Interviewer: The target is a VOC family protein from unclassified Luteitalea.

Target sequence: MSMSAPAARRKEARMSLRSVTPYLHFSGNAAQAIALYVDALGATVEFRQQYKDVPGGQFTAEQGEQIMHATLNIGGSQLMLSDAYPGLQVAPGTNMNVAVHYTDTSIVEAQFAKLAEGGRVETPLQDTFWGARFGQLVDRFGISWMFNAELPAR

Starting minibinder sequence: MKRWFVTLTAYDEDGNEVDVLPPALEASDSLTEDEIRFHAALANIEAQIWLAKGWTVEIELEEDKEWKDN

Folding the sequences together gives this model.
């Protein structure tokens, strides 16, 4: 953006900070996680690179199919993920959740149930004092999620 | 989705080419070329290592127009 372009300055009413994006790490099953997030949350794949796409790698066919990096779009926000280098394992943590927000409750029950398949529900969806339907789950890949859907007024 | 050939090239502090990595990747039409370059830099840890050494990284894109998404 040029110093002599005031109109461009008015079009960019935002801070220098561009975005904050969660990055999820998997131990070889990121492709299956992508499929779950597409089905459960309506995610679309914006970027995908597999280990086989890098010259000089010595991977089995299965390892080559693993996700070196992917970016999904979910509800207009990005989520990034990868498999650790083939042969490495990642440990699930307990101090983070990915938060999913809904402007109403029309689809949250269905999407919560799909994402919970093969995982566990930590907090069943329930109406809260702050005016939202809220729940928490850990999916079958070990990723922790929280859901907050705005309740109708009154 | 489209498939892209990508060339990541490292230049040292004196401007000499010191490394190159030519991966491939797939990206949605929703991403601009600059966004594709950003994600390619995230995906290929070599670019991050090169930047940490104080080197410059250039990323060139060429669409694989013969690729079909099946």
């Amino acid at each position: 953006m040029s110093m002599s372009a005031p109109a461009a300055r008015r079009k960019e009413a935002r801070m220098s900070l561009r975005s904050v994006t969660p990055y999820l790490h998997f131990s070889g099953n990121a492709a299956q996680a992508i499929a779950l997030y597409v089905d459960a949350l309506g995610a679309t794949v914006e970027f995908r690179q597999q280990y086989k796409d890098v010259p000089g790698g010595q991977f089995t066919a299965e390892q080559g199919e693993q996700i070196m990096h992917a970016t999904l779009n979910i509800g207009g926000s990005q989520l990034m993920l990868s498999d650790a280098y083939p042969g490495l394992q990642v440990a699930p943590g307990t101090n983070m959740n990915v938060a999913v927000h809904y402007t109403d409750t029309s689809i949250v029950e269905a999407q919560f149930a799909k994402l919970a398949e093969g995982g566990r529900v930590e907090t069943p969806l329930q109406d809260t004092f702050w005016g939202a339907r809220f729940g928490q789950l850990v999916d079958r890949f070990g990723i922790s999620w929280m859901f907050n859907a705005e309740l109708p007024a009154r | 989705m489209k498939r892209w050939f990508v060339t990541l090239t490292a230049y040292d502090e004196d401007g000499n080419e010191v490394d190159v990595l030519p991966p491939a990747l797939e990206a949605s039409d929703s991403l601009t070329e600059d966004e594709i370059r950003f994600h390619a830099a995230l995906a290929n840890i070599e670019a991050q290592i090169w930047l940490a050494k104080g080197w410059t990284v250039e990323i060139e894109l060429e669409e694989d127009k013969e690729w079909k998404d099946n």

Every structure and binding outcome discussed here is computed, not measured.

Can a binder carrying P23E, E26L, A27S and H39A out-bind the starting design?

Designer: The start has no reliable predicted pose, so the old residues have no known partners. The variant is predicted to fall short, and it finds no clear placement either.

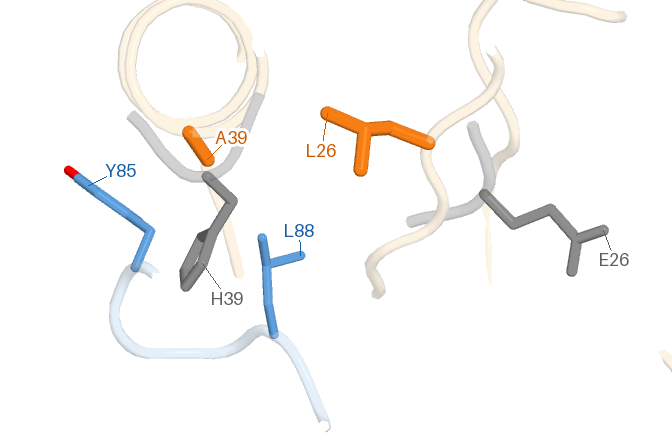
Overlay of binder H39A and E26L near target Y85 and L88, with old side chains gray, new ones orange and target residues blue. Only one of the repeated predictions is pictured each time, with dashes for its possible hydrogen bonds; some don't hold up in repeat predictions, and the text doesn't count them.

Interviewer: Do S28K, H39N, A40G and N44S reduce the binder's affinity?

Designer: Yes, they reduce predicted affinity. Glycine at binder position 40 could loosen the first helix, but its effect can't be separated from the others.

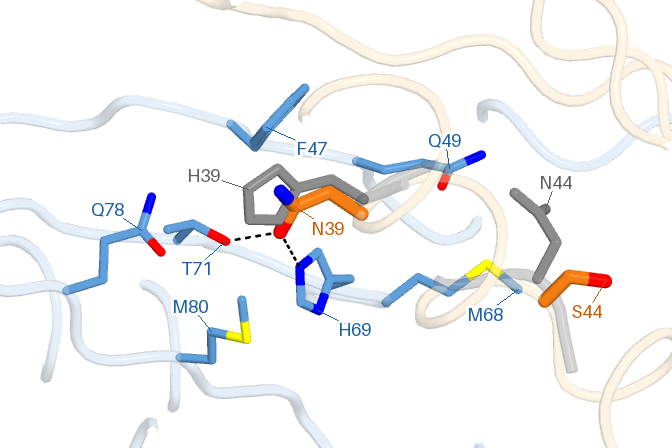
Binder H39N and N44S near target F47, Q49, H69 and T71.

Interviewer: Help me understand how M1Q, L25H, L31I and A43I affect recognition.

Designer: Predicted recognition suffers. The placement stays uncertain, leaving no contacts to explain why.

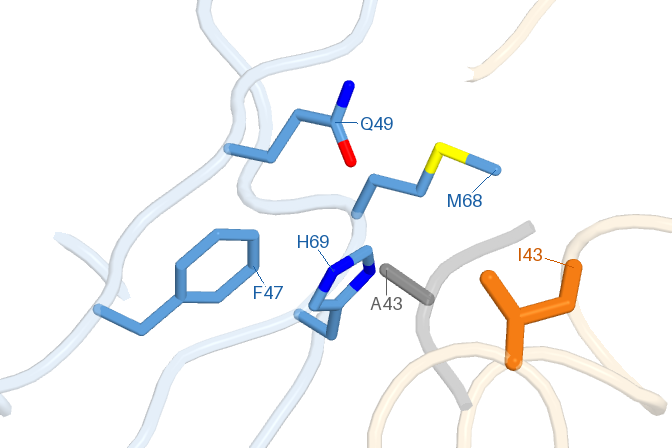
Binder A43I near target F47, Q49, M68 and H69.

Interviewer: Can A40K, in the binder's first helix, out-bind the start?

Designer: No, it falls short in the prediction. The added positive charge brings no settled pose.

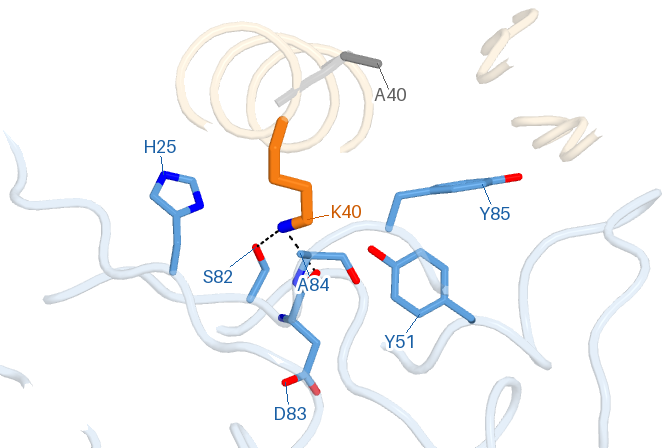
Overlay of binder A40K near target Y51, D83 and Y85.

Interviewer: Does R3Y, in the binder's first strand, reduce affinity?

Designer: Yes, computed affinity drops. Neither the arginine nor the tyrosine has an identifiable partner.

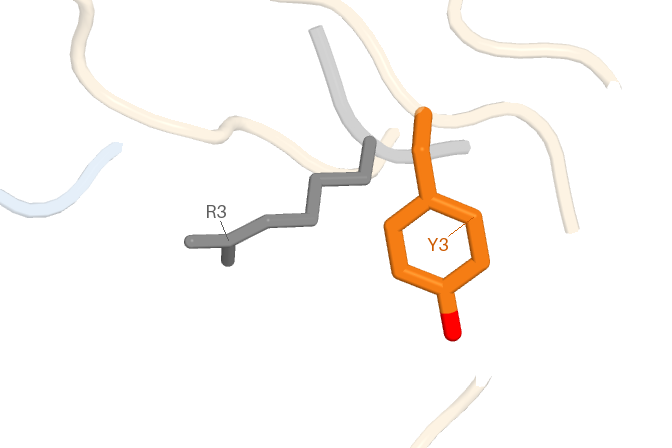
Overlay of binder R3Y, with no target residue near enough to draw.

Interviewer: What does E26L alone, in the second strand, do to recognition?

Designer: Modelled recognition suffers. Trading this acid for a hydrophobic side chain leaves the binder without a definite site.

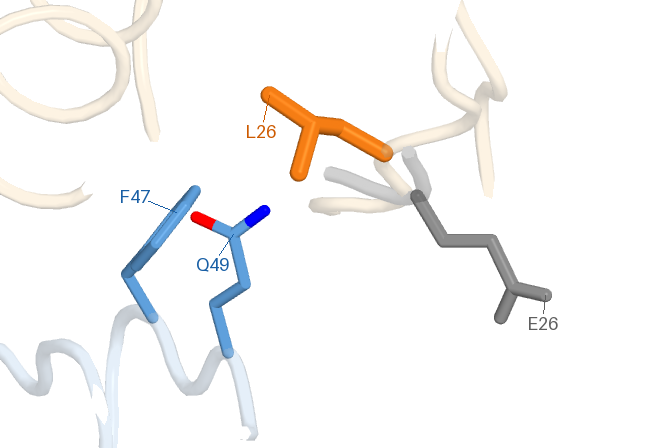
Overlay of binder E26L near target F47 and Q49.

Interviewer: Can the design with L25F, F38V and A43E out-bind the start?

Designer: No, it is expected to bind less well, again with no dependable pose. The start remains the best design so far.

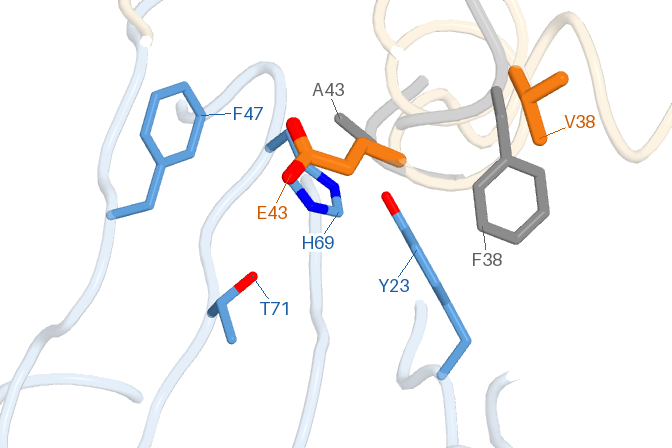
Overlay of binder A43E and F38V near target Y23, F47, H69 and T71.

Interviewer: Does F38E, in the first helix, reduce affinity?

Designer: No, it raises predicted affinity, and a defined pose appears. Binder E38 forms a salt bridge with R18 in a target loop. That charge pairing, which phenylalanine cannot offer, probably helps fix the binder's orientation. This becomes the best design so far.

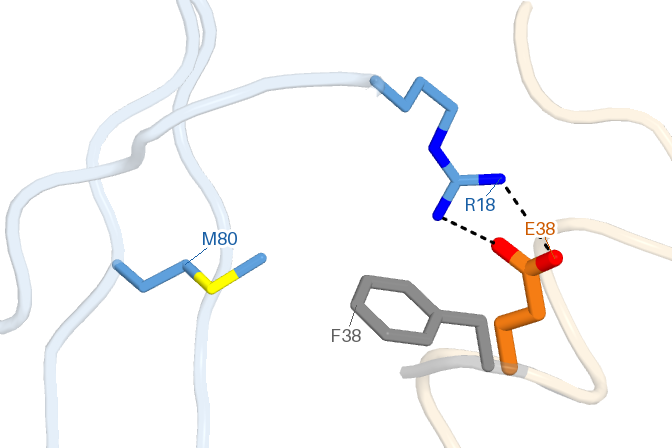
Binder F38E near target R18 and M80.

Interviewer: Binder H39 rests on target F47 and T71 and hydrogen-bonds to T71, while binder L42 lies against target H69 and M80. How do H39N and L42I affect recognition?

Designer: Predicted recognition improves, and both carry forward. Binder N39 stays against target F47 and hydrogen-bonds to both H69 and T71, while I42 keeps the leucine's partners. Binder S30 gains a hydrogen bond to target E46, though binder A24 and N44 stop packing against target D53 and M68, respectively. A compact amide that can donate and accept hydrogen bonds plausibly suits this partly polar patch, but the substitutions share the credit.

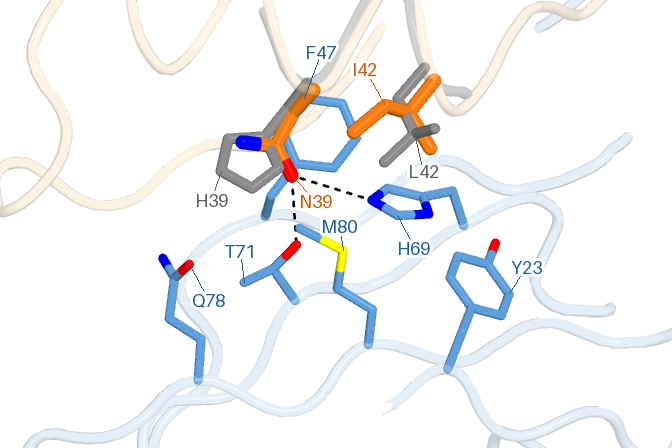
Binder H39N and L42I near target F47, H69, T71 and M80.

Interviewer: Along with that asparagine, binder A43 touches target F47 and H69. Can N39T with A43N out-bind the best design so far?

Designer: No, it falls far short in the prediction and loses its defined pose. Threonine may not reach the asparagine's partners, or a larger residue at 43 may crowd the target's rings.

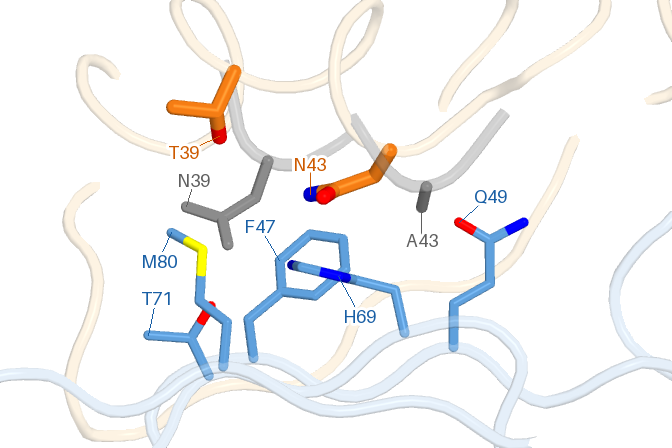
Overlay of binder N39T and A43N near target F47, H69 and T71.

Interviewer: Binder E26 pairs with target R48 through both backbone hydrogen bonding and a salt bridge. Do E26K, E38D, I42L and A43L, the last three at helix contacts we've discussed, reduce affinity?

Designer: Yes, predicted affinity falls sharply, and the pose becomes unreliable. Lysine would put like charges together at target R48, aspartate shortens the reach toward R18, and leucine at 43 adds bulk. Any could contribute. Leucine at 42 is less suspect, since it has already been part of a defined interface.

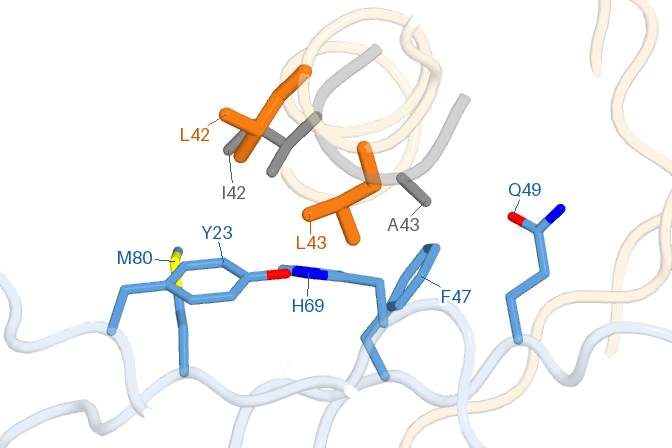
Overlay of binder I42L and A43L near target F47, H69 and M80.

Interviewer: Binder A24 bonds backbone to backbone with target D53. What is the effect of A24T on recognition?

Designer: Modelled recognition improves, so it is kept. T24 retains that link and adds a hydrogen bond to target Q49 that involves backbone. Binder M1 gains contact with target F47, while binder R3 loses a salt bridge to D53. Threonine favors strands and may steady this one against the target.

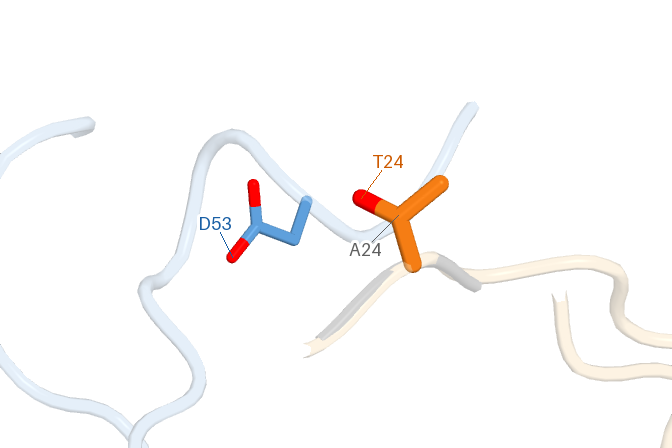
Binder A24T near target D53.

Interviewer: Binder E33, in the first helix, has no lasting target contact. Can E33F out-bind the best design so far?

Designer: No, it is predicted to fall far short, with no trustworthy pose. The contacts don't explain this.

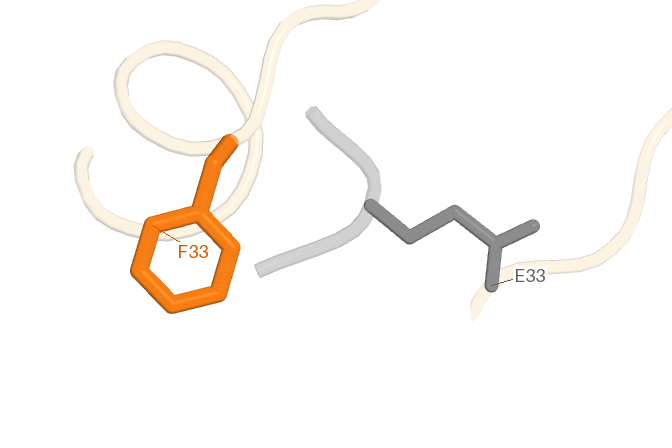
Overlay of binder E33F, with no target residue near enough to draw.

Interviewer: Binder P23 sits against target V54. Does P23A reduce affinity?

Designer: No, it leaves predicted affinity about as is, and it isn't adopted. Alanine still touches V54, although binder P22 loses contact with target P55. A small nonpolar side chain seems sufficient here.

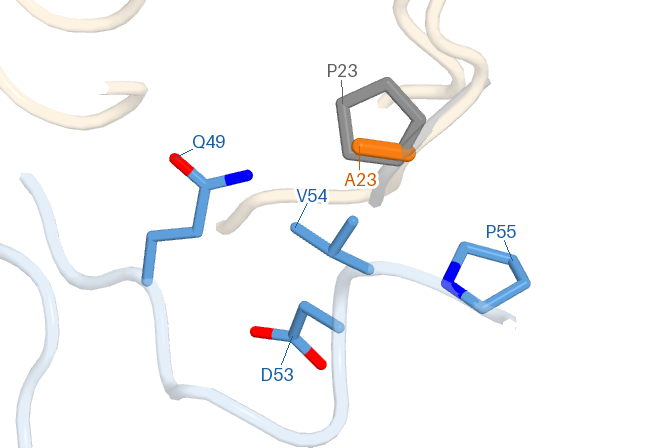
Binder P23A near target D53, V54 and P55.

Interviewer: How do V20T, L25A, L31M and I42H affect recognition?

Designer: Binder V20 has no steady partner. L25 meets target F47 and Q49, L31 meets E46 and F47, and I42 meets H69 and M80. With the substitutions, computed recognition suffers. The replacements keep those partners, but binder M1 leaves target E46 and F47, and binder S30 loses its bond to E46. Alanine may cover F47 less well, or histidine may be too polar beside M80, though neither is isolated.

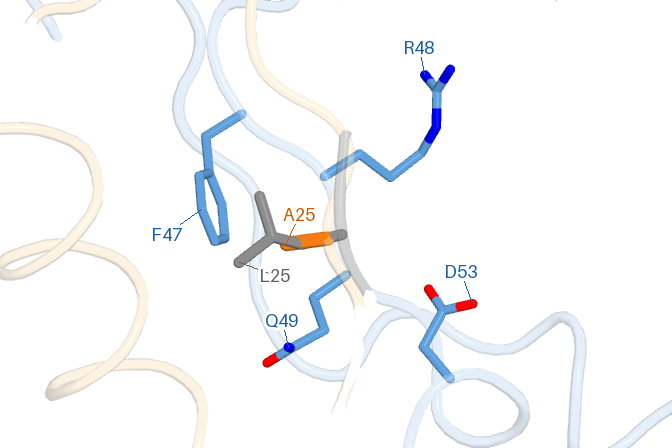
Binder L25A near target F47, R48, Q49 and D53.

Interviewer: Can L31K, replacing that loop leucine against target E46 and F47, out-bind the best design so far?

Designer: No, the prediction is far weaker, and the pose is lost. Lysine might seem a good partner for E46, but covering F47 with a nonpolar side chain probably matters more.

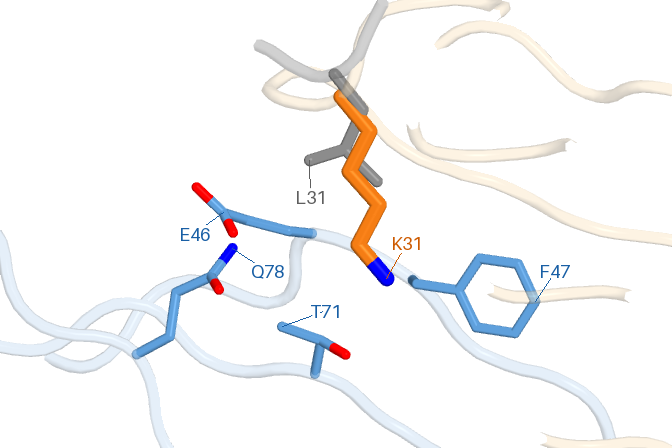
Overlay of binder L31K near target E46, F47 and T71.

Interviewer: Binder A43 now packs against target H69. Does A43E reduce affinity?

Designer: Yes, it greatly reduces predicted affinity, leaving no firm placement. The space probably can't take a longer, charged side chain. Every design that enlarges this alanine has fared worse, though only this one changes it alone.

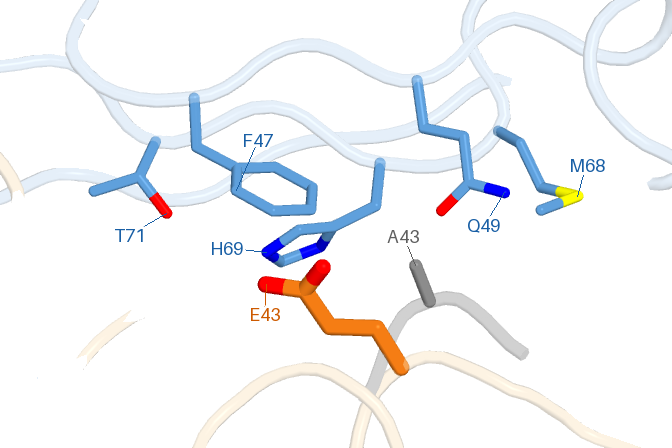
Overlay of binder A43E near target F47, M68 and H69.

Interviewer: Binder P23 touches target V54, binder L31 touches target E46 and F47, and binder A41 has no regular partner. What do P23A, L31M and A41L do to recognition?

Designer: Recognition is predicted to improve, and all three carry forward. A23 and M31 keep the same partners, and L41 makes no steady contact. Binder M1 leaves target E46 and F47, and binder P22 leaves target P55, so new contacts don't explain the gain. P23A was neutral alone, which points tentatively to methionine's flexible fit or to leucine stabilizing the helix.

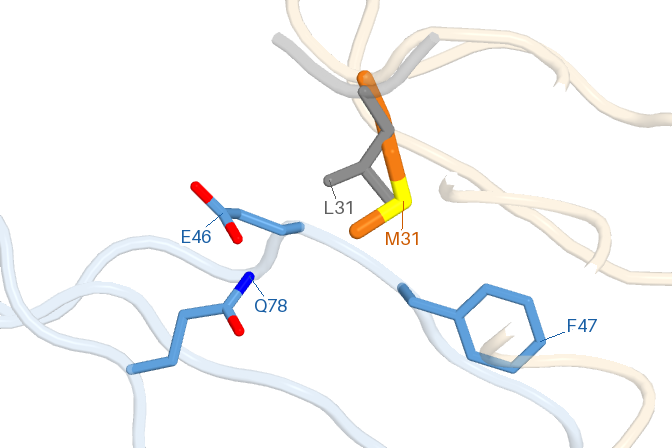
Binder L31M near target E46, F47 and Q78.

Interviewer: Binder L8, E33 and I45 have no steady partners, and P22 only grazes target V54 and P55. Can L8H, P22K, E33F and I45R out-bind the best design so far?

Designer: Yes, by prediction they can, and all are kept. R45, in the binder's second helix, packs against target Y85, plausibly because arginine's flat, charged end suits an aromatic ring. K22 just brushes P55, while H8 and F33 have no steady contact. Binder M31 gains target T71, and binder N44 loses a hydrogen bond to target Q49. No single substitution can be credited, and E33F, so damaging alone earlier, is tolerated in this setting.

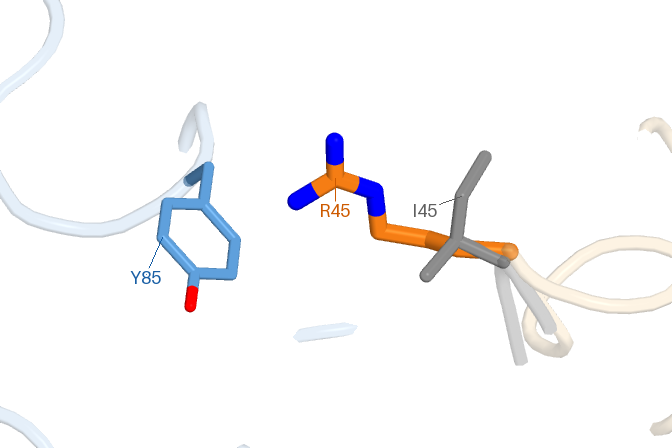
Binder I45R near target Y85.

Interviewer: Which design is best overall?

Designer: That one, which has a confidently modelled interface and is predicted to bind far better than the start. It carries L8H, P22K, P23A, A24T, L31M, E33F, F38E, H39N, A41L, L42I and I45R.

Final sequence: MKRWFVTHTAYDEDGNEVDVLKATLEASDSMTFDEIRENALIANREAQIWLAKGWTVEIELEEDKEWKDN

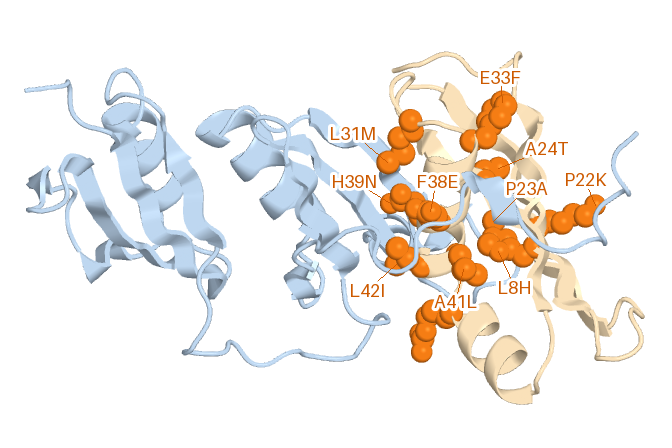
The whole final complex, with the target pale blue, the binder pale orange and side chains that differ from the start as orange spheres.

Interviewer: What does this target want from a binder?

Designer: The predictions favor a strand and adjoining loop whose backbone bonds, at binder T24, E26 and S28, reach target D53, R48 and E46, respectively. Threonine suits position 24, where it also bonds to target Q49. Acids at binder 26 and 38 pair with target R48 and R18.

They also favor nonpolar cover: binder L25 and methionine or leucine at 31 over target F47, binder L21 and A23 against target V54, and binder I42 against target H69 and M80. Asparagine at binder 39 supplies hydrogen bonds to target H69 and T71, alanine at 43 fits beside H69, and arginine at 45 may help against target Y85.

The clearest things to avoid are lysine at binder 31 and glutamate at 43. On weaker evidence from combined substitutions, the predictions also disfavor other bulky residues at 43, reversing the charge at 26, and shortening the side chains at 25, 38 or 39.